# Reshaping an antibody against SRP19, swap by swap

An arginine stands out on one helix of the signal recognition particle 19 kDa protein (SRP19) from Methanococcoides burtonii. It offers a binder a charged tip for hydrogen bonds and a long flank for aromatic rings to lie against. A nearby loop adds two tryptophans.

Target sequence: MREKGKLVIWPANLDKSRSRKGGRIISRKSSLEAPLLRELTAAAEKLNLNPEVEADKKYPRTWWESSGRILVDNNEAKTMVARKIAKTIKEARGG

Starting antibody Fv: VH: QVQLVQSGAEVKKPGASVKVSCKAFGYTFTDDVIHWVRQAPGQGLEWVGWIYMGEGETRYAQKFQGRVTMTRDTSISTAYMELSRLRSDDTAVYYCARSRGSEDDDLDSWGQGTMVTVSS VL: DIQMTQSPSSVSASVGDRVTIACQASQYILNFLNWYQQRPGKAPQLLIYKASNLHSGVPSRFSGSGSGTDFTLTINSLQPEDFATYYCQQYVTKYWTFGGGTKLEIK

Here is the predicted structure of the unmutated complex.
Amino acid sequence: MREKGKLVIWPANLDKSRSRKGGRIISRKSSLEAPLLRELTAAAEKLNLNPEVEADKKYPRTWWESSGRILVDNNEAKTMVARKIAKTIKEARGG
Amino acid sequence: QVQLVQSGAEVKKPGASVKVSCKAFGYTFTDDVIHWVRQAPGQGLEWVGWIYMGEGETRYAQKFQGRVTMTRDTSISTAYMELSRLRSDDTAVYYCARSRGSEDDDLDSWGQGTMVTVSS
Amino acid sequence: DIQMTQSPSSVSASVGDRVTIACQASQYILNFLNWYQQRPGKAPQLLIYKASNLHSGVPSRFSGSGSGTDFTLTINSLQPEDFATYYCQQYVTKYWTFGGGTKLEIK
């Protein structure tokens, strides 16, 4: 789904623990354990994707629960953007 | 304001375990995250991990994985950190500190610290 | 892990001086960075959150700046109570890390 002509990226899209039916859109090898909204945001900023952050507003949520989403520039296929974000987060986690 | 009060100093031998408590006063505690941070004598701060007081979810720094267990008892607003197989380099002041677990998070309240000394 | 490198490790200064403390992250952290002050024999206290926002009750002589990997804590017109150790800390990942600290001593 597109919002304002931007790609919507959910933490679940990069989550190693989810099935493809459960929202993962890249391979488990390319995915992350429990990706955080802050991690997606920081990665998207580093990649110059101009992220807009939409936190889950239904209930108070803690950042470790991987809720919310970002909207990023729509210059590439969604799966390619997701792989770049995941790679960037892996580098931030592992060095 | 939140006040965190920790258990008293401990002296332990290598190979033993220690369990430090951190009790919160001032309001309902179930939405807070309690972090544990240690400081060896003359050294900097080292993050050990956190526990979510509401549901008991934990995260531990990789260095401590397998040796640390964090628990809580919500009925008495108390968090615990247990460190096993103690070594002399575990000698440190152990602090508990509160965060709100929000997207913009920080450690805005700290306990007084608990000195744990590990010596033969 | 994201390594946080502080410089200098120590600095000597006089009351009234301006002091700048640097913090560098090994990876891009945007602005998910806090600063803490620790006076001798005391627990740390939150000083600055989200890189640049003063915590409640912190004097305006303290300021924070930076984004990405490079961050600065500035203390204008040092007071006697400012002689302490200062730590930066990142929270971008689920594994938090502190800088090594900068000890500010009286000259």

The structures and outcomes here were computed, so they are plausible predictions that no experiment has checked. HC and LC mark the binder's heavy and light chains, numbered sequentially rather than by an antibody scheme. Each round began from the best design so far, the reference, and its swaps were dropped unless stated otherwise.

## Round 1: HC S102I, LC H55Q/Y95P/W96L

Among the residues swapped, LC W96 rested against target W63, HC S102 grazed target R38 and W63, and LC H55 and Y95 made no lasting contact. The variant was inferior by the score, and the model could not place it reliably. Leucine may have been too small to replace tryptophan, or proline may have distorted CDR-L3.

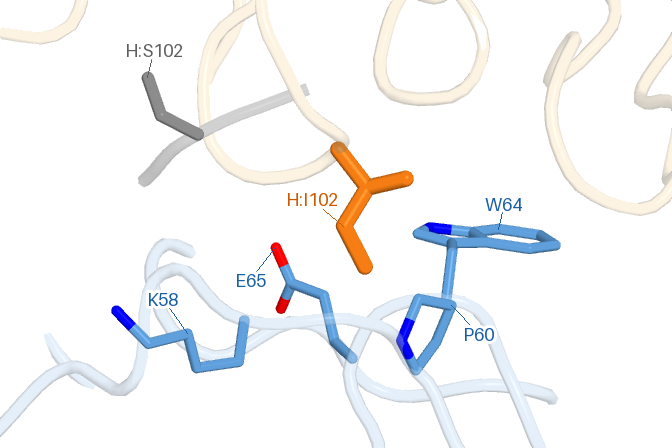
HC S102I (old side chain gray, new orange) with target K58, P60, W64 and E65 (blue), the old binder overlaid on the new pose. In every panel, a dashed line is a polar contact in that particular model; the text counts only contacts that most of the models share.

## Round 2: HC E55S, LC W96L

Serine replaced HC E55, which sat near the similarly charged target E65, and leucine again replaced the LC tryptophan touching target W63. This design was expected to be a weaker binder and had no dependable pose. Any relief from repulsion was perhaps outweighed by the lost aromatic contact.

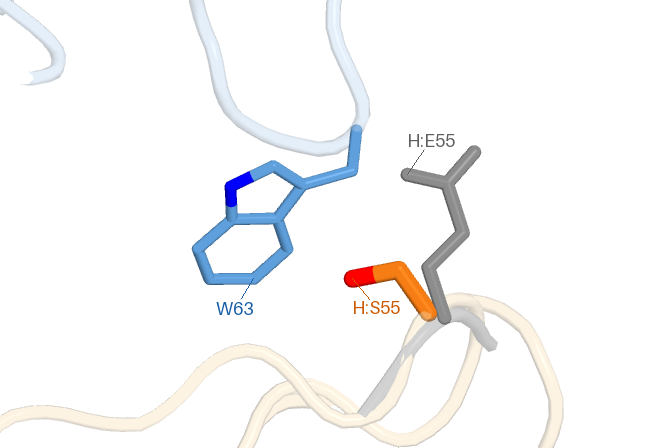
HC E55S with target W63, the old binder overlaid on the new pose.

## Round 3: HC E57D, LC K94D

Aspartate replaced both HC E57, which lay against target W64, and LC K94, whose positive charge sat near target R93. The score was essentially unchanged.

In a shifted pose, HC D57 hydrogen-bonded to target W64 and LC D94 to target Y59, while HC D31 formed salt bridges with target K58 and R61. However, HC V33 and W50 lost packing on the target's tryptophan loop, so gains and losses may have cancelled.

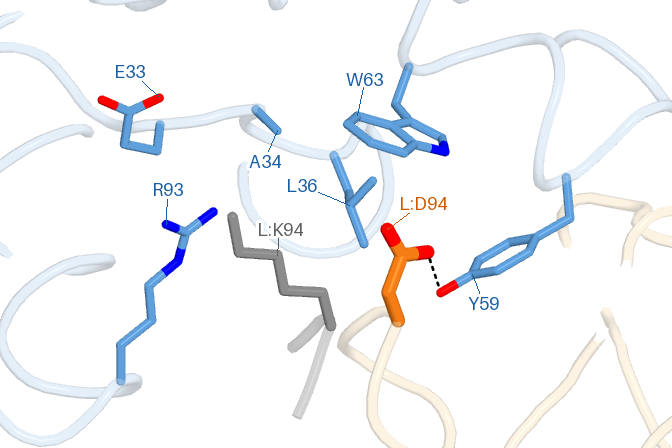
LC K94D with target E33, A34, L36, Y59, W63 and R93.

## Round 4: HC E57D/R100P, LC L30F/W96L

Before these swaps, LC L30 touched target A42 and E45, LC W96 met target W63, and HC E57 met target W64. HC R100 had no steady partner. By the model, binding became less likely, and no clear pose emerged. Every design carrying LC W96L had now fallen behind, which cast suspicion on that swap without isolating it.

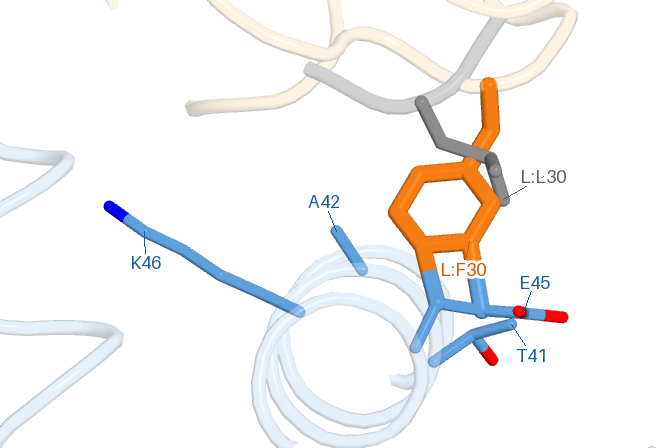
LC L30F with target T41, A42, E45 and K46.

## Round 5: HC S102I, LC K94D

Isoleucine replaced the HC serine skimming target R38 and W63, and aspartate replaced the LC lysine near target R93. The pair scored as inferior, with an uncertain pose. LC K94D had been tolerated in round 3, so its effect may depend on the accompanying swaps.

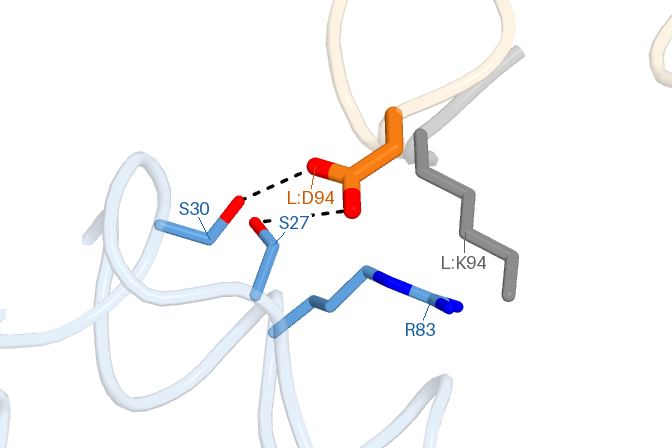
LC K94D with target S27, S30 and R83, the old binder overlaid on the new pose.

## Round 6: HC D32Y/S102I/D106Y, LC H55Q

Of these positions, only HC S102 reached the target, lightly, at R38 and W63. Slightly superior by the score, this design became the reference.

HC I102 brushed target R38, R61 and W63, and the other new residues found no steady partners. Elsewhere, LC V92 gained a backbone hydrogen bond to target R38. Subtle loop adjustments may have helped, but no single swap can be credited.

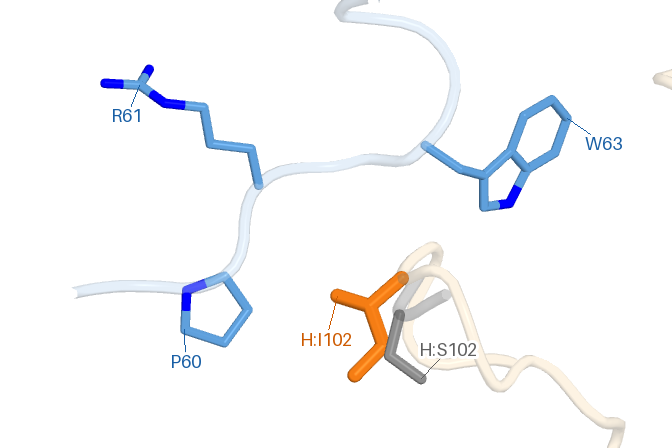
HC S102I with target P60, R61 and W63.

## Round 7: HC M53T/E57D

Both swaps lay in CDR-H2, where HC M53 had no stable contact and HC E57 now both touched and hydrogen-bonded to target W64. The model found the variant about as likely to bind as the reference. The shorter HC D57 scarcely reached target W64, but LC D1 gained a backbone hydrogen bond with target R93, possibly compensating.

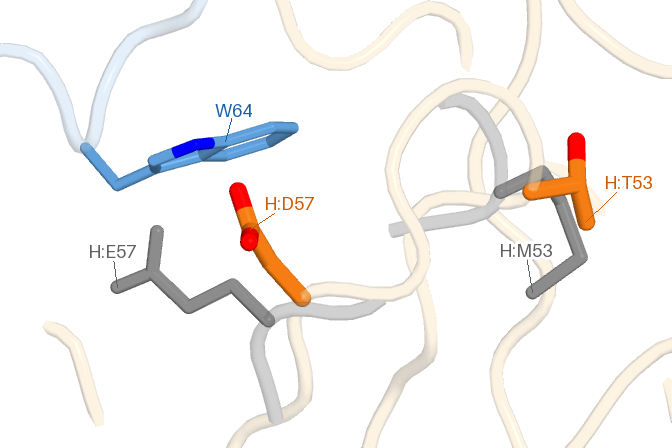
HC M53T/E57D with target W64.

## Round 8: LC F32L/K94T

Leucine replaced LC F32, whose ring lay against target R38, and threonine replaced LC K94, by now touching target W63. A weaker binder was predicted, without a trustworthy pose. A flat ring may suit arginine better than a branched chain does, though either swap could have been responsible.

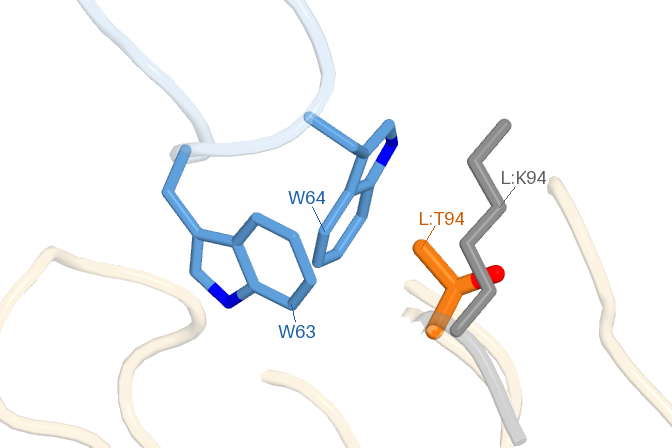
LC K94T with target W63 and W64, the old binder overlaid on the new pose.

## Round 9: HC G101L, LC L30V

HC G101 shared a backbone hydrogen bond with target W63, while LC L30 covered target T41, A42 and E45. Enlarging the first and shortening the second made binding far less likely, by the model, and left the pose unresolved. Glycine may have allowed a loop shape that leucine could not adopt, and valine may have fallen short of the helix.

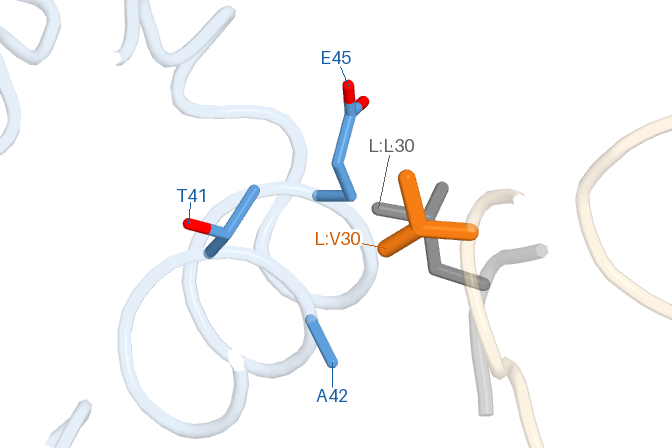
LC L30V with target T41, A42 and E45.

## Round 10: LC L30E/F32W

Glutamate replaced the LC leucine on target T41, A42 and E45, and tryptophan enlarged the LC ring on target R38. The result was far inferior by the score and could not be placed with confidence. Repulsion from target E45 and crowding around target R38 are both plausible causes.

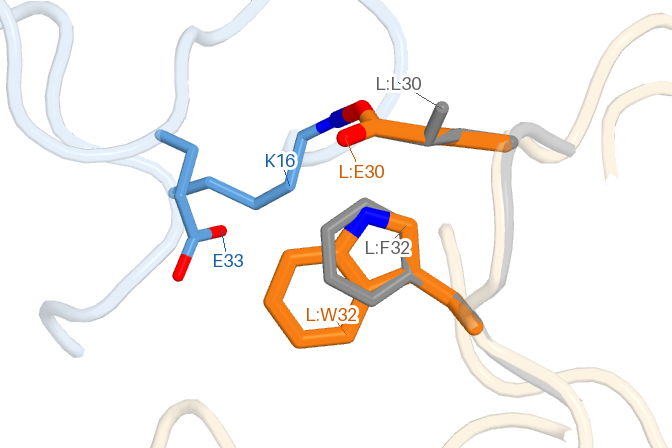
LC L30E/F32W with target K16 and E33, the old binder overlaid on the new pose.

## Round 11: HC W50Y/R59G

These swaps shrank HC W50, which touched target W63 and W64, and HC R59, which had no regular partner. The design was expected to be a stronger binder and took over as the reference.

Neither new residue held a steady contact, and hydrogen bonds from HC E57 to target W64 and from LC V92 to target R38 disappeared. The contacts do not explain the gain.

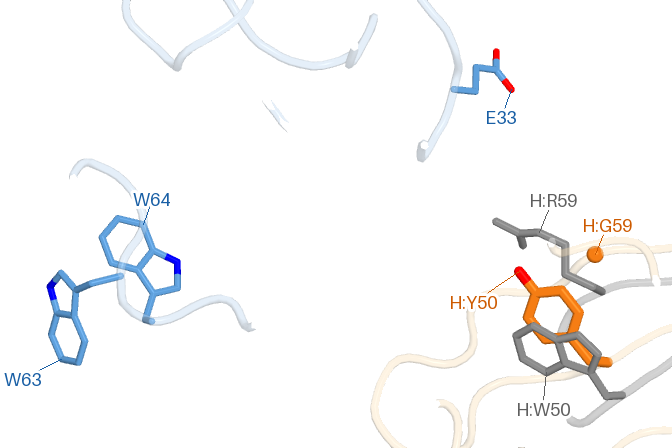
HC W50Y/R59G with target E33, W63 and W64.

## Round 12: HC D105P, LC K94D

HC D105 only grazed target R38, as LC K94 did target L36. With proline and aspartate in their places, a much weaker binder was expected, and the model settled on no pose. Proline may have bent CDR-H3 out of shape, although the charge reversal could also have contributed.

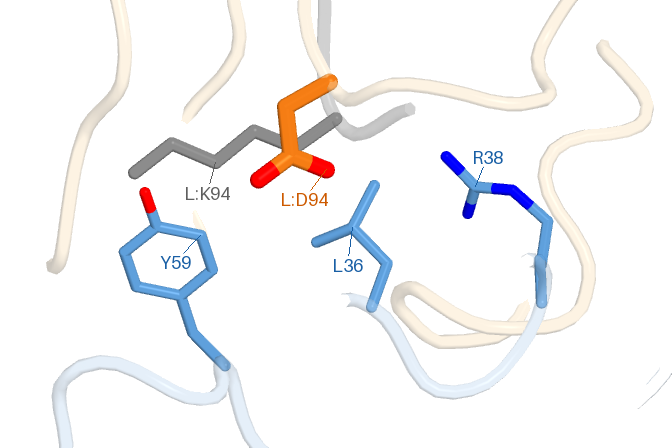
LC K94D with target L36, R38 and Y59, the old binder overlaid on the new pose.

## Round 13: HC I102P, LC K94Y

Proline replaced HC I102, whose backbone now hydrogen-bonded to target R38, and tyrosine replaced the LC lysine brushing target L36. By the score, the variant was probably inferior.

HC P102 kept that bond, and LC Y94 nestled among target A34, L36, W63 and R93. But the pose moved, separating LC Y28 from target K46, LC L30 from target A42, and HC E103 from target L37. The new contacts seemingly did not repay those lost along the helix.

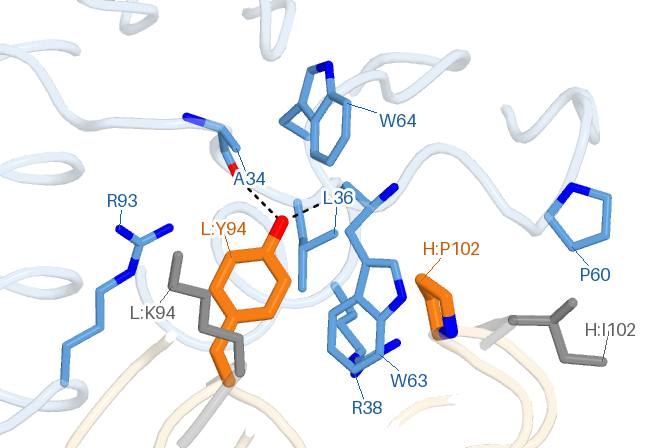
LC K94Y and HC I102P with target A34, L36, R38, P60, W63, W64 and R93.

## Round 14: LC L30N/F32Y/Y91E/V92R

More polar residues replaced LC F32, Y91 and V92, which surrounded target R38, and LC L30, which touched target A42 and E45. The model judged this design far less likely to bind and gave no reliable pose. Glutamate could in principle pair with the target arginine, but disrupted packing and an added positive charge may have mattered more.

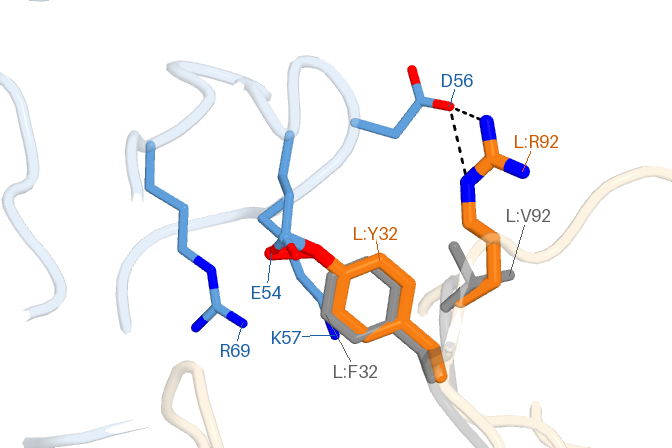
LC F32Y/V92R with target E54, D56, K57 and R69, the old binder overlaid on the new pose.

## Round 15: HC E103Y, LC T93W

Aromatic residues replaced HC E103, which lay on target L37 and R38, and LC T93, which touched target E39. The score rated this design superior, making it the reference.

HC Y103 kept the old contacts, reached target V53, and hydrogen-bonded to target T41 and, through its backbone, to target R38. LC W93 spanned target E39 and R93. Both rings probably extended the existing interface, though their separate contributions are unknown.

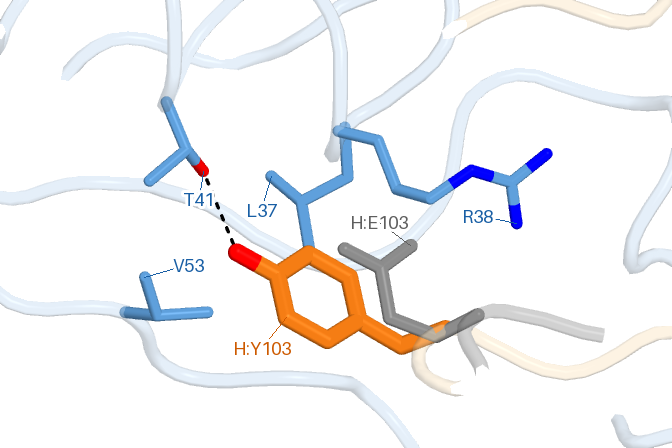
HC E103Y with target L37, R38, T41 and V53.

## Round 16: HC G101F/I102W, LC Y28H/V92Q

Large rings replaced HC G101, which skimmed target W63, and HC I102, backbone-bonded to target R38. Histidine replaced LC Y28, lying along target A42, E45 and K46, and glutamine replaced LC V92, lightly touching target L36, R38, E39 and A42. The prediction was for a weaker binder.

The pose shifted, with HC F101 meeting target L36, LC Q92 meeting target A42, and HC D105 forming a salt bridge with target R38. However, LC H28 lost hold of the helix and HC Y103 lost its hydrogen bonds, which likely cost more.

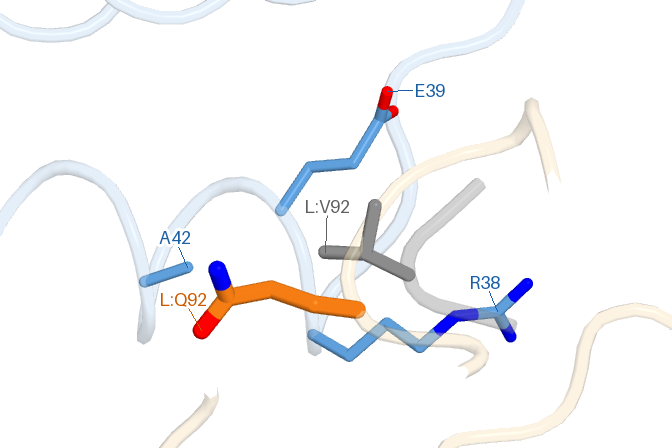
LC V92Q with target R38, E39 and A42.

## The resulting design

The round 15 design was the best overall, carrying HC D32Y/W50Y/R59G/S102I/E103Y/D106Y and LC H55Q/T93W. It was far superior to the start by the score, and its interface was predicted with moderate confidence.

Final sequence: VH: QVQLVQSGAEVKKPGASVKVSCKAFGYTFTDYVIHWVRQAPGQGLEWVGYIYMGEGETGYAQKFQGRVTMTRDTSISTAYMELSRLRSDDTAVYYCARSRGIYDDYLDSWGQGTMVTVSS VL: DIQMTQSPSSVSASVGDRVTIACQASQYILNFLNWYQQRPGKAPQLLIYKASNLQSGVPSRFSGSGSGTDFTLTINSLQPEDFATYYCQQYVWKYWTFGGGTKLEIK

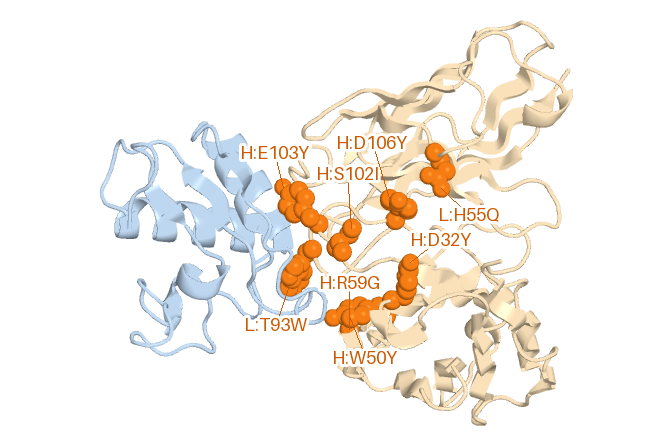
The final complex, with the target pale blue, the binder pale orange and side chains changed from the start as orange spheres.

## What this target wants

The predictions favor enclosing target R38 with aromatic side chains, at LC F32, LC Y91 and HC Y103, and with backbone hydrogen bonds from LC Y91, HC I102 and HC Y103. Along the same helix, they favor tyrosine at LC 28, leucine at LC 30 and a tryptophan at LC 93 that also reaches target R93. The tryptophan loop seemed to allow more variation: in the final model, HC V33 and Y50 touched target W63 and HC E57 touched target W64.

Swaps always came in groups, so the warnings are tentative. The predictions favor keeping LC L30, F32 and W96 and HC G101, and avoiding new prolines in CDR-H3 or CDR-L3. They also discourage gaining contacts elsewhere, even salt bridges, at the expense of the grip on the arginine's helix.